Reading a minibinder's interface with ribosomal protein bS16c

The starting design is a 65-residue minibinder that lays one strand and two helices against its target, small ribosomal subunit protein bS16c. Nothing here comes from a binding measurement; every structure and outcome is computed.

Target: MVKLRLKRCGRKQRAVYRIVAIDVRSRREGKDLQKVGFYDPIKNQTYLNVPAILYFLEKGAQPTETVQDILKKAEVFKELRLNQPKFN

Starting binder: SPVMVLNVPYDPDNLEGVARDAARQLLARLDEKYGPSPETTRAAQIIGAILLEGLRLAAEDADDD

Predicted complex (target, then binder):
């Protein structure tokens, strides 16, 4: 099973946050499958490898339980297209 | 392939608003590139929530000293 998760990286007080795809069932690699983005709060920028993110989500990658809880509780993400028709 | 860069200001007084605006920026670009779909909508929601987690962690790190 592949998960998309956030990893804190960098030096003390200079942390950046990587977005990684990780295979939680394959222990032999012991490492992230792919870095698909990161957030740098010092530079106010987020970098996304969008084709890679879409690929892993299409293959069934799941967000972490923390992110799923945010999606349930933070109504701000439920209607990103407030002024557009829904599909299907 | 192409890396997308979003401007995501760190505003500790409005973390949810910043994350939502980033998710909306992303969704607009996904719609333009791939066409609107439930899959791209879900991707923008997930990435927005990941960014909100990151913003909250950054705010906690600043307070923790």
């Amino acid at each position: 099973m592949v998960k998309l998760r956030l990893k804190r990286c960098g030096r003390k007080q200079r942390a950046v946050y990587r977005i990684v795809a990780i295979d939680v069932r394959s222990r032999r690699e012991g490492k992230d499958l792919q870095k698909v983005g990161f957030y740098d709060p010092i530079k106010n920028q987020t970098y996304l490898n969008v084709p890679a993110i879409l690929y892993f989500l299409e293959k069934g990658a799941q967000p972490t339980e923390t992110v799923q809880d945010i999606l349930k509780k933070a109504e701000v993400f439920k209607e990103l297209r407030l002024n557009q028709p829904k599909f299907n | 392939s192409p890396v997308m860069v979003l401007n995501v200001p760190y505003d500790p007084d409005n973390l949810e608003g910043v994350a939502r605006d980033a998710a909306r920026q992303l969704l607009a670009r996904l719609d333009e590139k791939y066409g609107p779909s439930p899959e791209t909508t879900r991707a923008a929601q997930i990435i927005g929530a990941i960014l909100l987690e990151g913003l909250r962690l950054a705010a906690e790190d600043a307070d923790d000293d």

The binder's strand pairs with the target's strand through backbone hydrogen bonds to Thr46 and Leu48. Its first helix lies against target Val76, Phe77 and Leu80, while its second runs from Phe77 across to Tyr17 and Tyr39. Each candidate makes its swaps on the incumbent, the best design so far.

The first candidate, I50N, is probably a far weaker binder than the incumbent. Binder Ile50, in the second helix, packs against target Ile19 and Val67; with asparagine, no reliable pose emerges. A polar amide likely finds nothing to hydrogen-bond with among these greasy side chains.

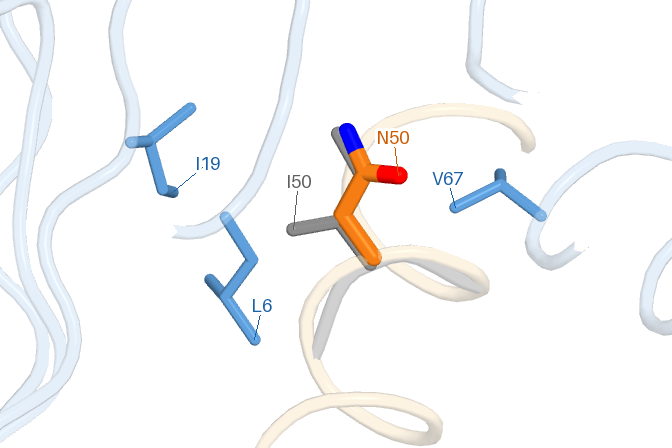
I50N laid onto the earlier pose near target Leu6, Ile19 and Val67, with the old side chain gray, the new orange and target residues blue. Dashes in these pictures mark polar contacts in a single prediction; some don't hold up in repeat predictions, and the text doesn't count them.

The swap R24M is predicted to be affinity-neutral. In the binder's first helix, methionine rests on target Leu80 and Leu82 just as arginine does. That suggests arginine's hydrocarbon stem, rather than its charge, makes this contact.

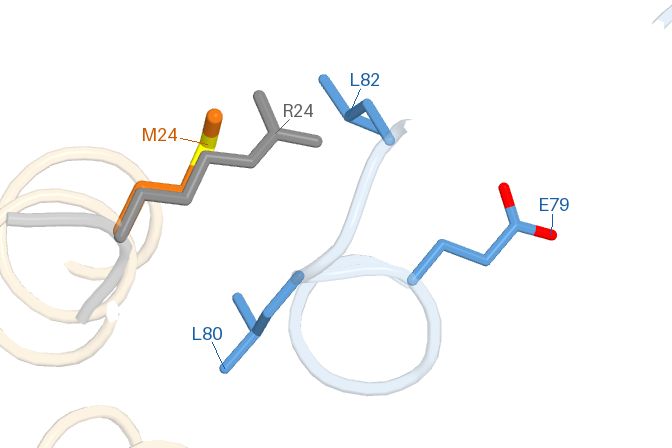
R24M beside target Glu79, Leu80 and Leu82.

With V8Q and R42M together, the modelled binder performs on a par with the incumbent. Binder Gln8, in the loop after the strand, keeps valine's packing on target Tyr39 and backbone bond to Asn44, and adds a hydrogen bond to Thr46. Binder Arg42 only grazes target Leu71, and methionine makes no lasting contact. Hydrogen bonds come and go elsewhere without net benefit.

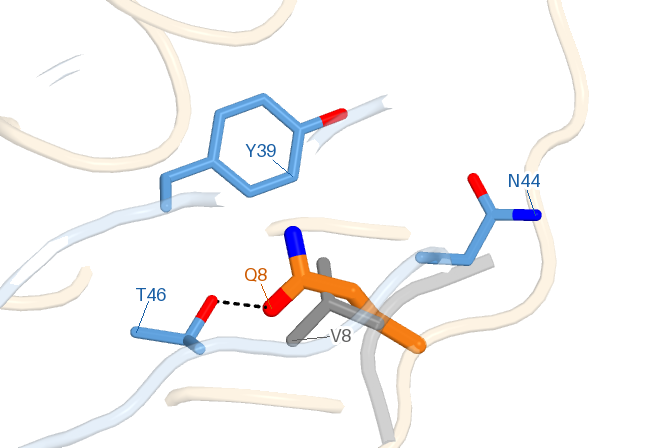
V8Q with target Tyr39, Asn44 and Thr46.

Versus the incumbent, I50D is probably the weaker binder. The pose changes, and binder Asp50 forms a salt bridge with target Lys43 in place of isoleucine's packing on Ile19 and Val67. As with asparagine, the hydrophobic patch seems to reject a polar group.

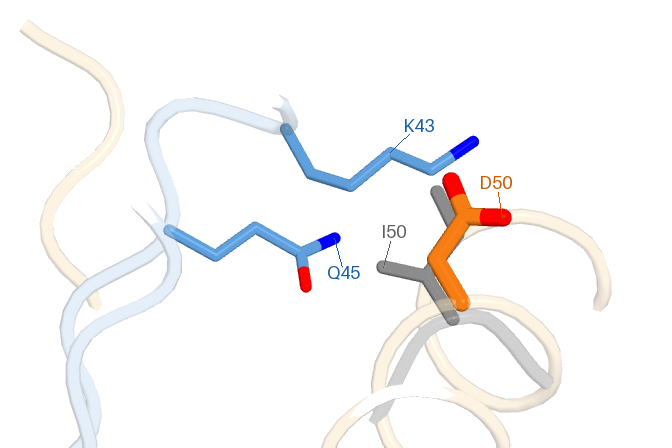
I50D near target Lys43 and Gln45, with the old binder laid onto the new pose.

L6R is computed to reduce affinity. Leu6, on the binder's strand, packs on target Leu48 and bonds to the Thr46 backbone, whereas arginine holds neither. Binder Met4 also loses its backbone bond to Leu48, so a side-chain change appears able to unsettle the strand pairing.

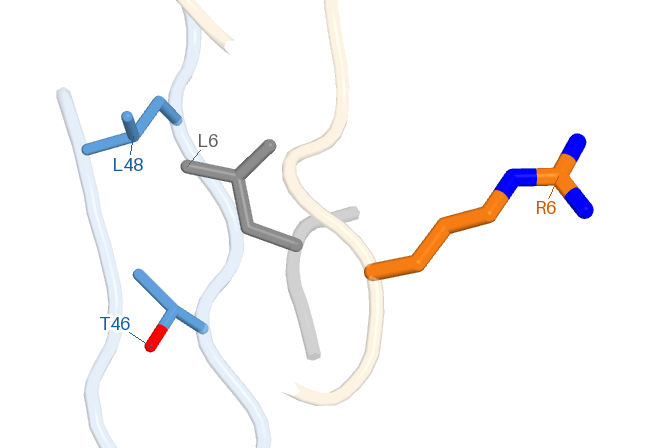
L6R beside target Thr46 and Leu48.

The candidate carrying V3A and A43E is predicted to perform far worse than the incumbent. No trustworthy pose is found. Beforehand, binder Val3 packs on target Tyr47, and Ala43, in the second helix, brushes target Leu54 and Leu57. Lost strand packing or a charge beside leucines could be responsible; the pair cannot tell us which.

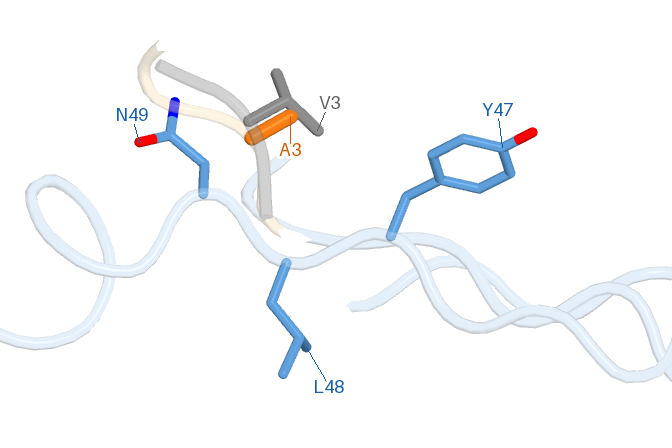
V3A near target Tyr47, Leu48 and Asn49.

V5I probably binds as well as the incumbent. Both side chains are beta-branched, which suits the binder's strand, and both pack on target Gln45 and Tyr47. The extra carbon finds no new partner.

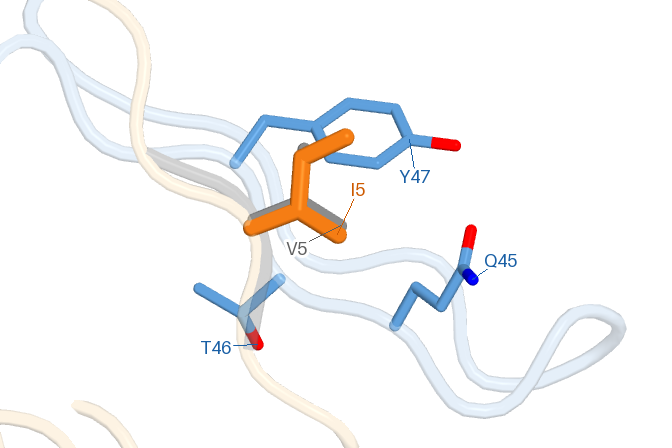
V5I with target Gln45, Thr46 and Tyr47.

The prediction for G48L is reduced affinity. Binder Gly48, in the second helix, hardly meets target Phe77, while leucine packs on Phe77 and Leu80. However, binder Ala23 and Gln45 lose their own packing on Phe77. Despite some new contacts elsewhere, the bulk seems to displace useful neighbours.

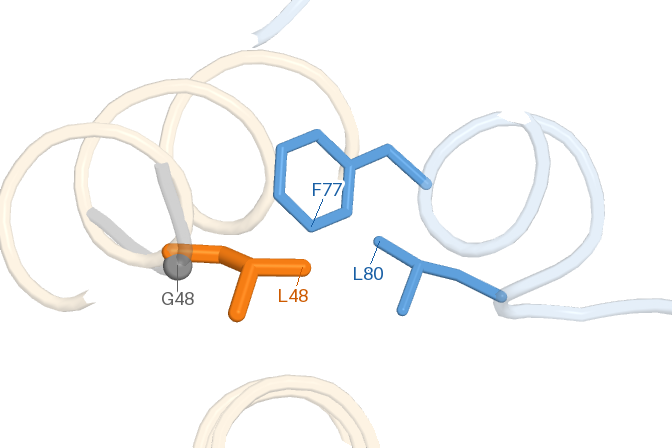
G48L against target Phe77 and Leu80.

Against the target, L57M is expected to perform better than the incumbent. Late in the binder's second helix, leucine packs on target Tyr17; methionine keeps that contact and reaches target Leu6 too. Binder Glu53 and Asp61 gain packing on target Val67 and Arg8, respectively. A longer, flexible chain plausibly fits this surface more closely, and this candidate becomes the incumbent.

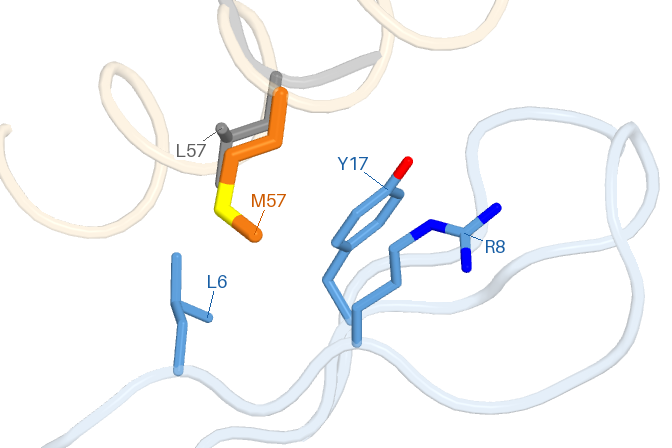
L57M among target Leu6, Arg8 and Tyr17.

Combining L27K and Q45Y probably gives a weaker binder. Binder Leu27, in the first helix, packs on target Leu80 and Arg81, but lysine makes no stable contact. Binder Tyr45 packs on target Phe77 and Leu80 yet lacks glutamine's hydrogen bond to the Phe77 backbone. The salt bridge from binder Asp31 to target Arg81 also goes. Either swap could be loosening this region.

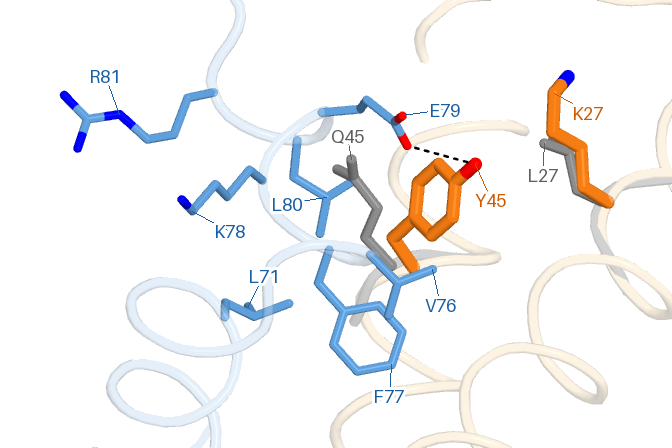
L27K and Q45Y near target Phe77, Leu80 and Arg81.

The pair Y34D and L55F is predicted to lower affinity. Tyr34, in the binder's first helix, packs on target Leu54, a contact aspartate gives up. Binder Phe55 sits on target Tyr39 as leucine does, and binder Ala23 slips off target Phe77. Losing the tyrosine ring is a plausible cause, but neither swap is tested alone.

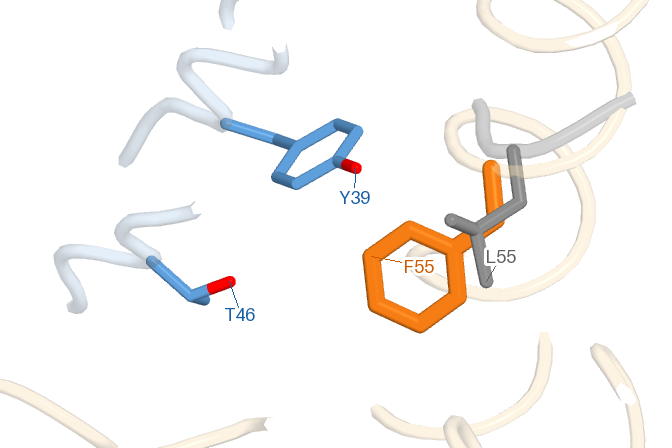
L55F beside target Tyr39 and Thr46.

In the model, G54A outperforms the incumbent. Binder Gly54, in the second helix, scarcely reaches target Leu6, Tyr17 and Tyr39; alanine packs against all of them, and binder Val8 gains a backbone hydrogen bond to Tyr39. The methyl group likely fills a small hollow, and alanine also favors helices more than glycine does. This swap joins L57M in the incumbent.

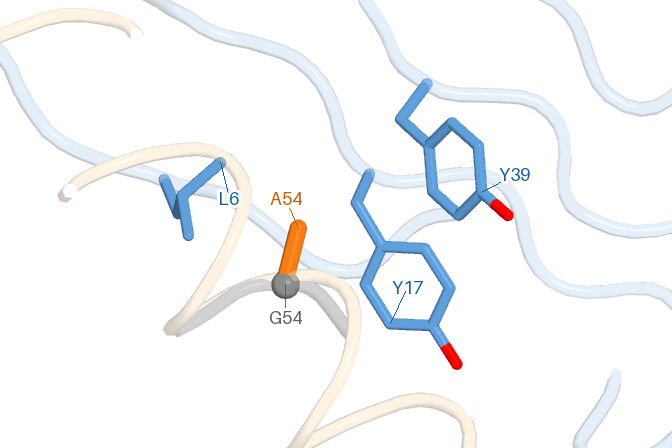
G54A among target Leu6, Tyr17 and Tyr39.

With Y10L and D65Q, the candidate is probably the stronger binder. Binder Leu10, in the loop after the strand, keeps tyrosine's backbone hydrogen bond to target Asn44 and adds one to Tyr39. At the binder's tail, Gln65 packs on and hydrogen-bonds to target Gln13, as aspartate does. Binder Leu6 loses its packing on target Leu48. The loop may be better seated, but neither swap can be credited alone. Both are carried forward.

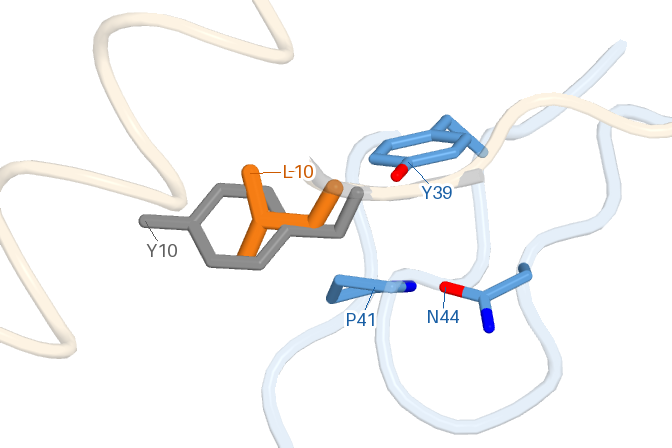
Y10L near target Tyr39, Pro41 and Asn44.

E53K comes out affinity-neutral in the prediction. In the binder's second helix, lysine packs on target Leu6 and Thr66 as glutamate does, and binder Ile50 picks up target Leu4. Since reversing the charge matters so little, the contact probably depends on the side chain's carbon stem.

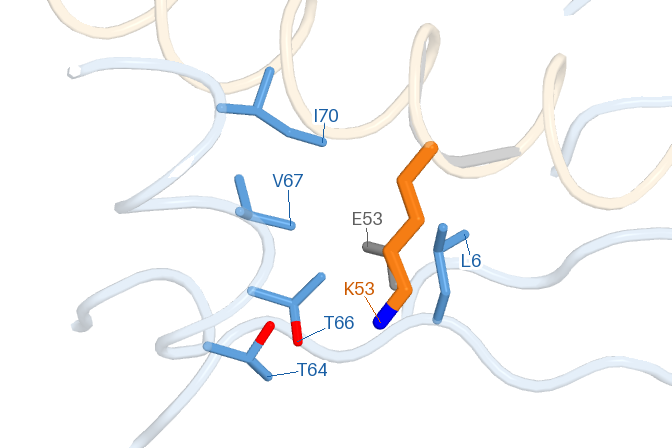
E53K with target Leu6, Thr66 and Val67.

The R20Y form is expected to perform about as well as the incumbent. In the binder's first helix, tyrosine keeps arginine's packing on target Val76 and adds Leu80 and Pro85, but drops the hydrogen bond to the Val76 backbone. Binder Glu16 and Arg24 also lose packing, so gains and losses may cancel.

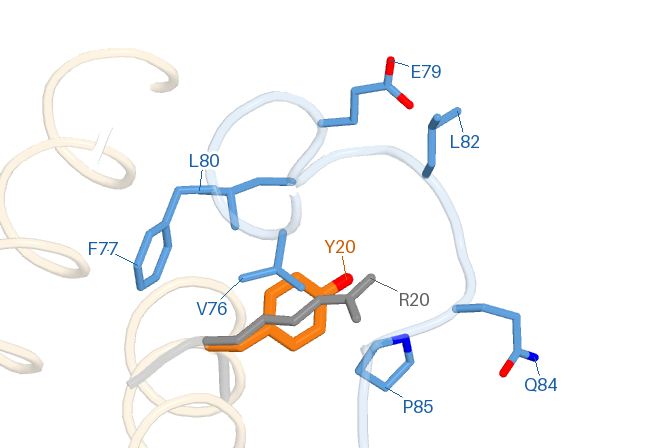
R20Y near target Val76, Leu80 and Pro85.

Versus the incumbent, M4N is probably a much weaker binder. On the binder's strand, asparagine keeps methionine's backbone bond to target Leu48 but loses its packing on Val50. Backbone pairing alone seems insufficient here, and asparagine's low strand propensity may add to the cost.

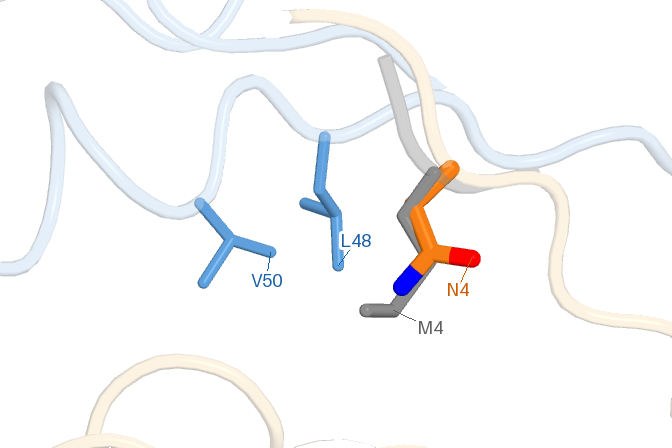
M4N beside target Leu48 and Val50.

The best design overall carries Y10L, G54A, L57M and D65Q. It is predicted to bind far better than the start, with a confidently modelled interface.

Final binder: SPVMVLNVPLDPDNLEGVARDAARQLLARLDEKYGPSPETTRAAQIIGAILLEALRMAAEDADDQ

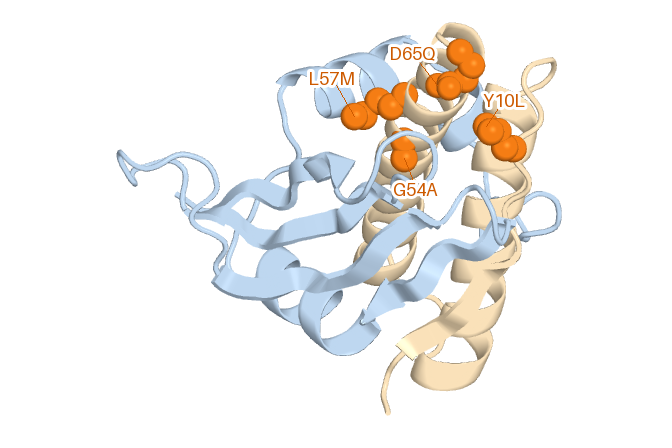
The final complex, with the target pale blue, the binder pale orange and side chains that differ from the start as orange spheres.

For this target, the predictions favor a binder strand paired with target Thr46 and Leu48, with hydrophobic side chains at binder positions 4 and 6, and valine or isoleucine at 5. In the second helix they favor hydrophobic Ile50 against target Ile19 and Val67, small Ala54 against target Leu6, Tyr17 and Tyr39, and flexible Met57 on Tyr17. Binder Leu10 and Gln65 are favored as a pair, while positions 20, 24 and 53 tolerate the quite different side chains tried.

The predictions disfavor asparagine or aspartate at binder position 50, asparagine at 4, arginine at 6, and leucine's bulk at 48, beside target Phe77. Keeping binder Val3, Leu27, Tyr34, Ala43, Gln45 and Leu55 is the cautious choice, although the evidence there comes only from paired swaps.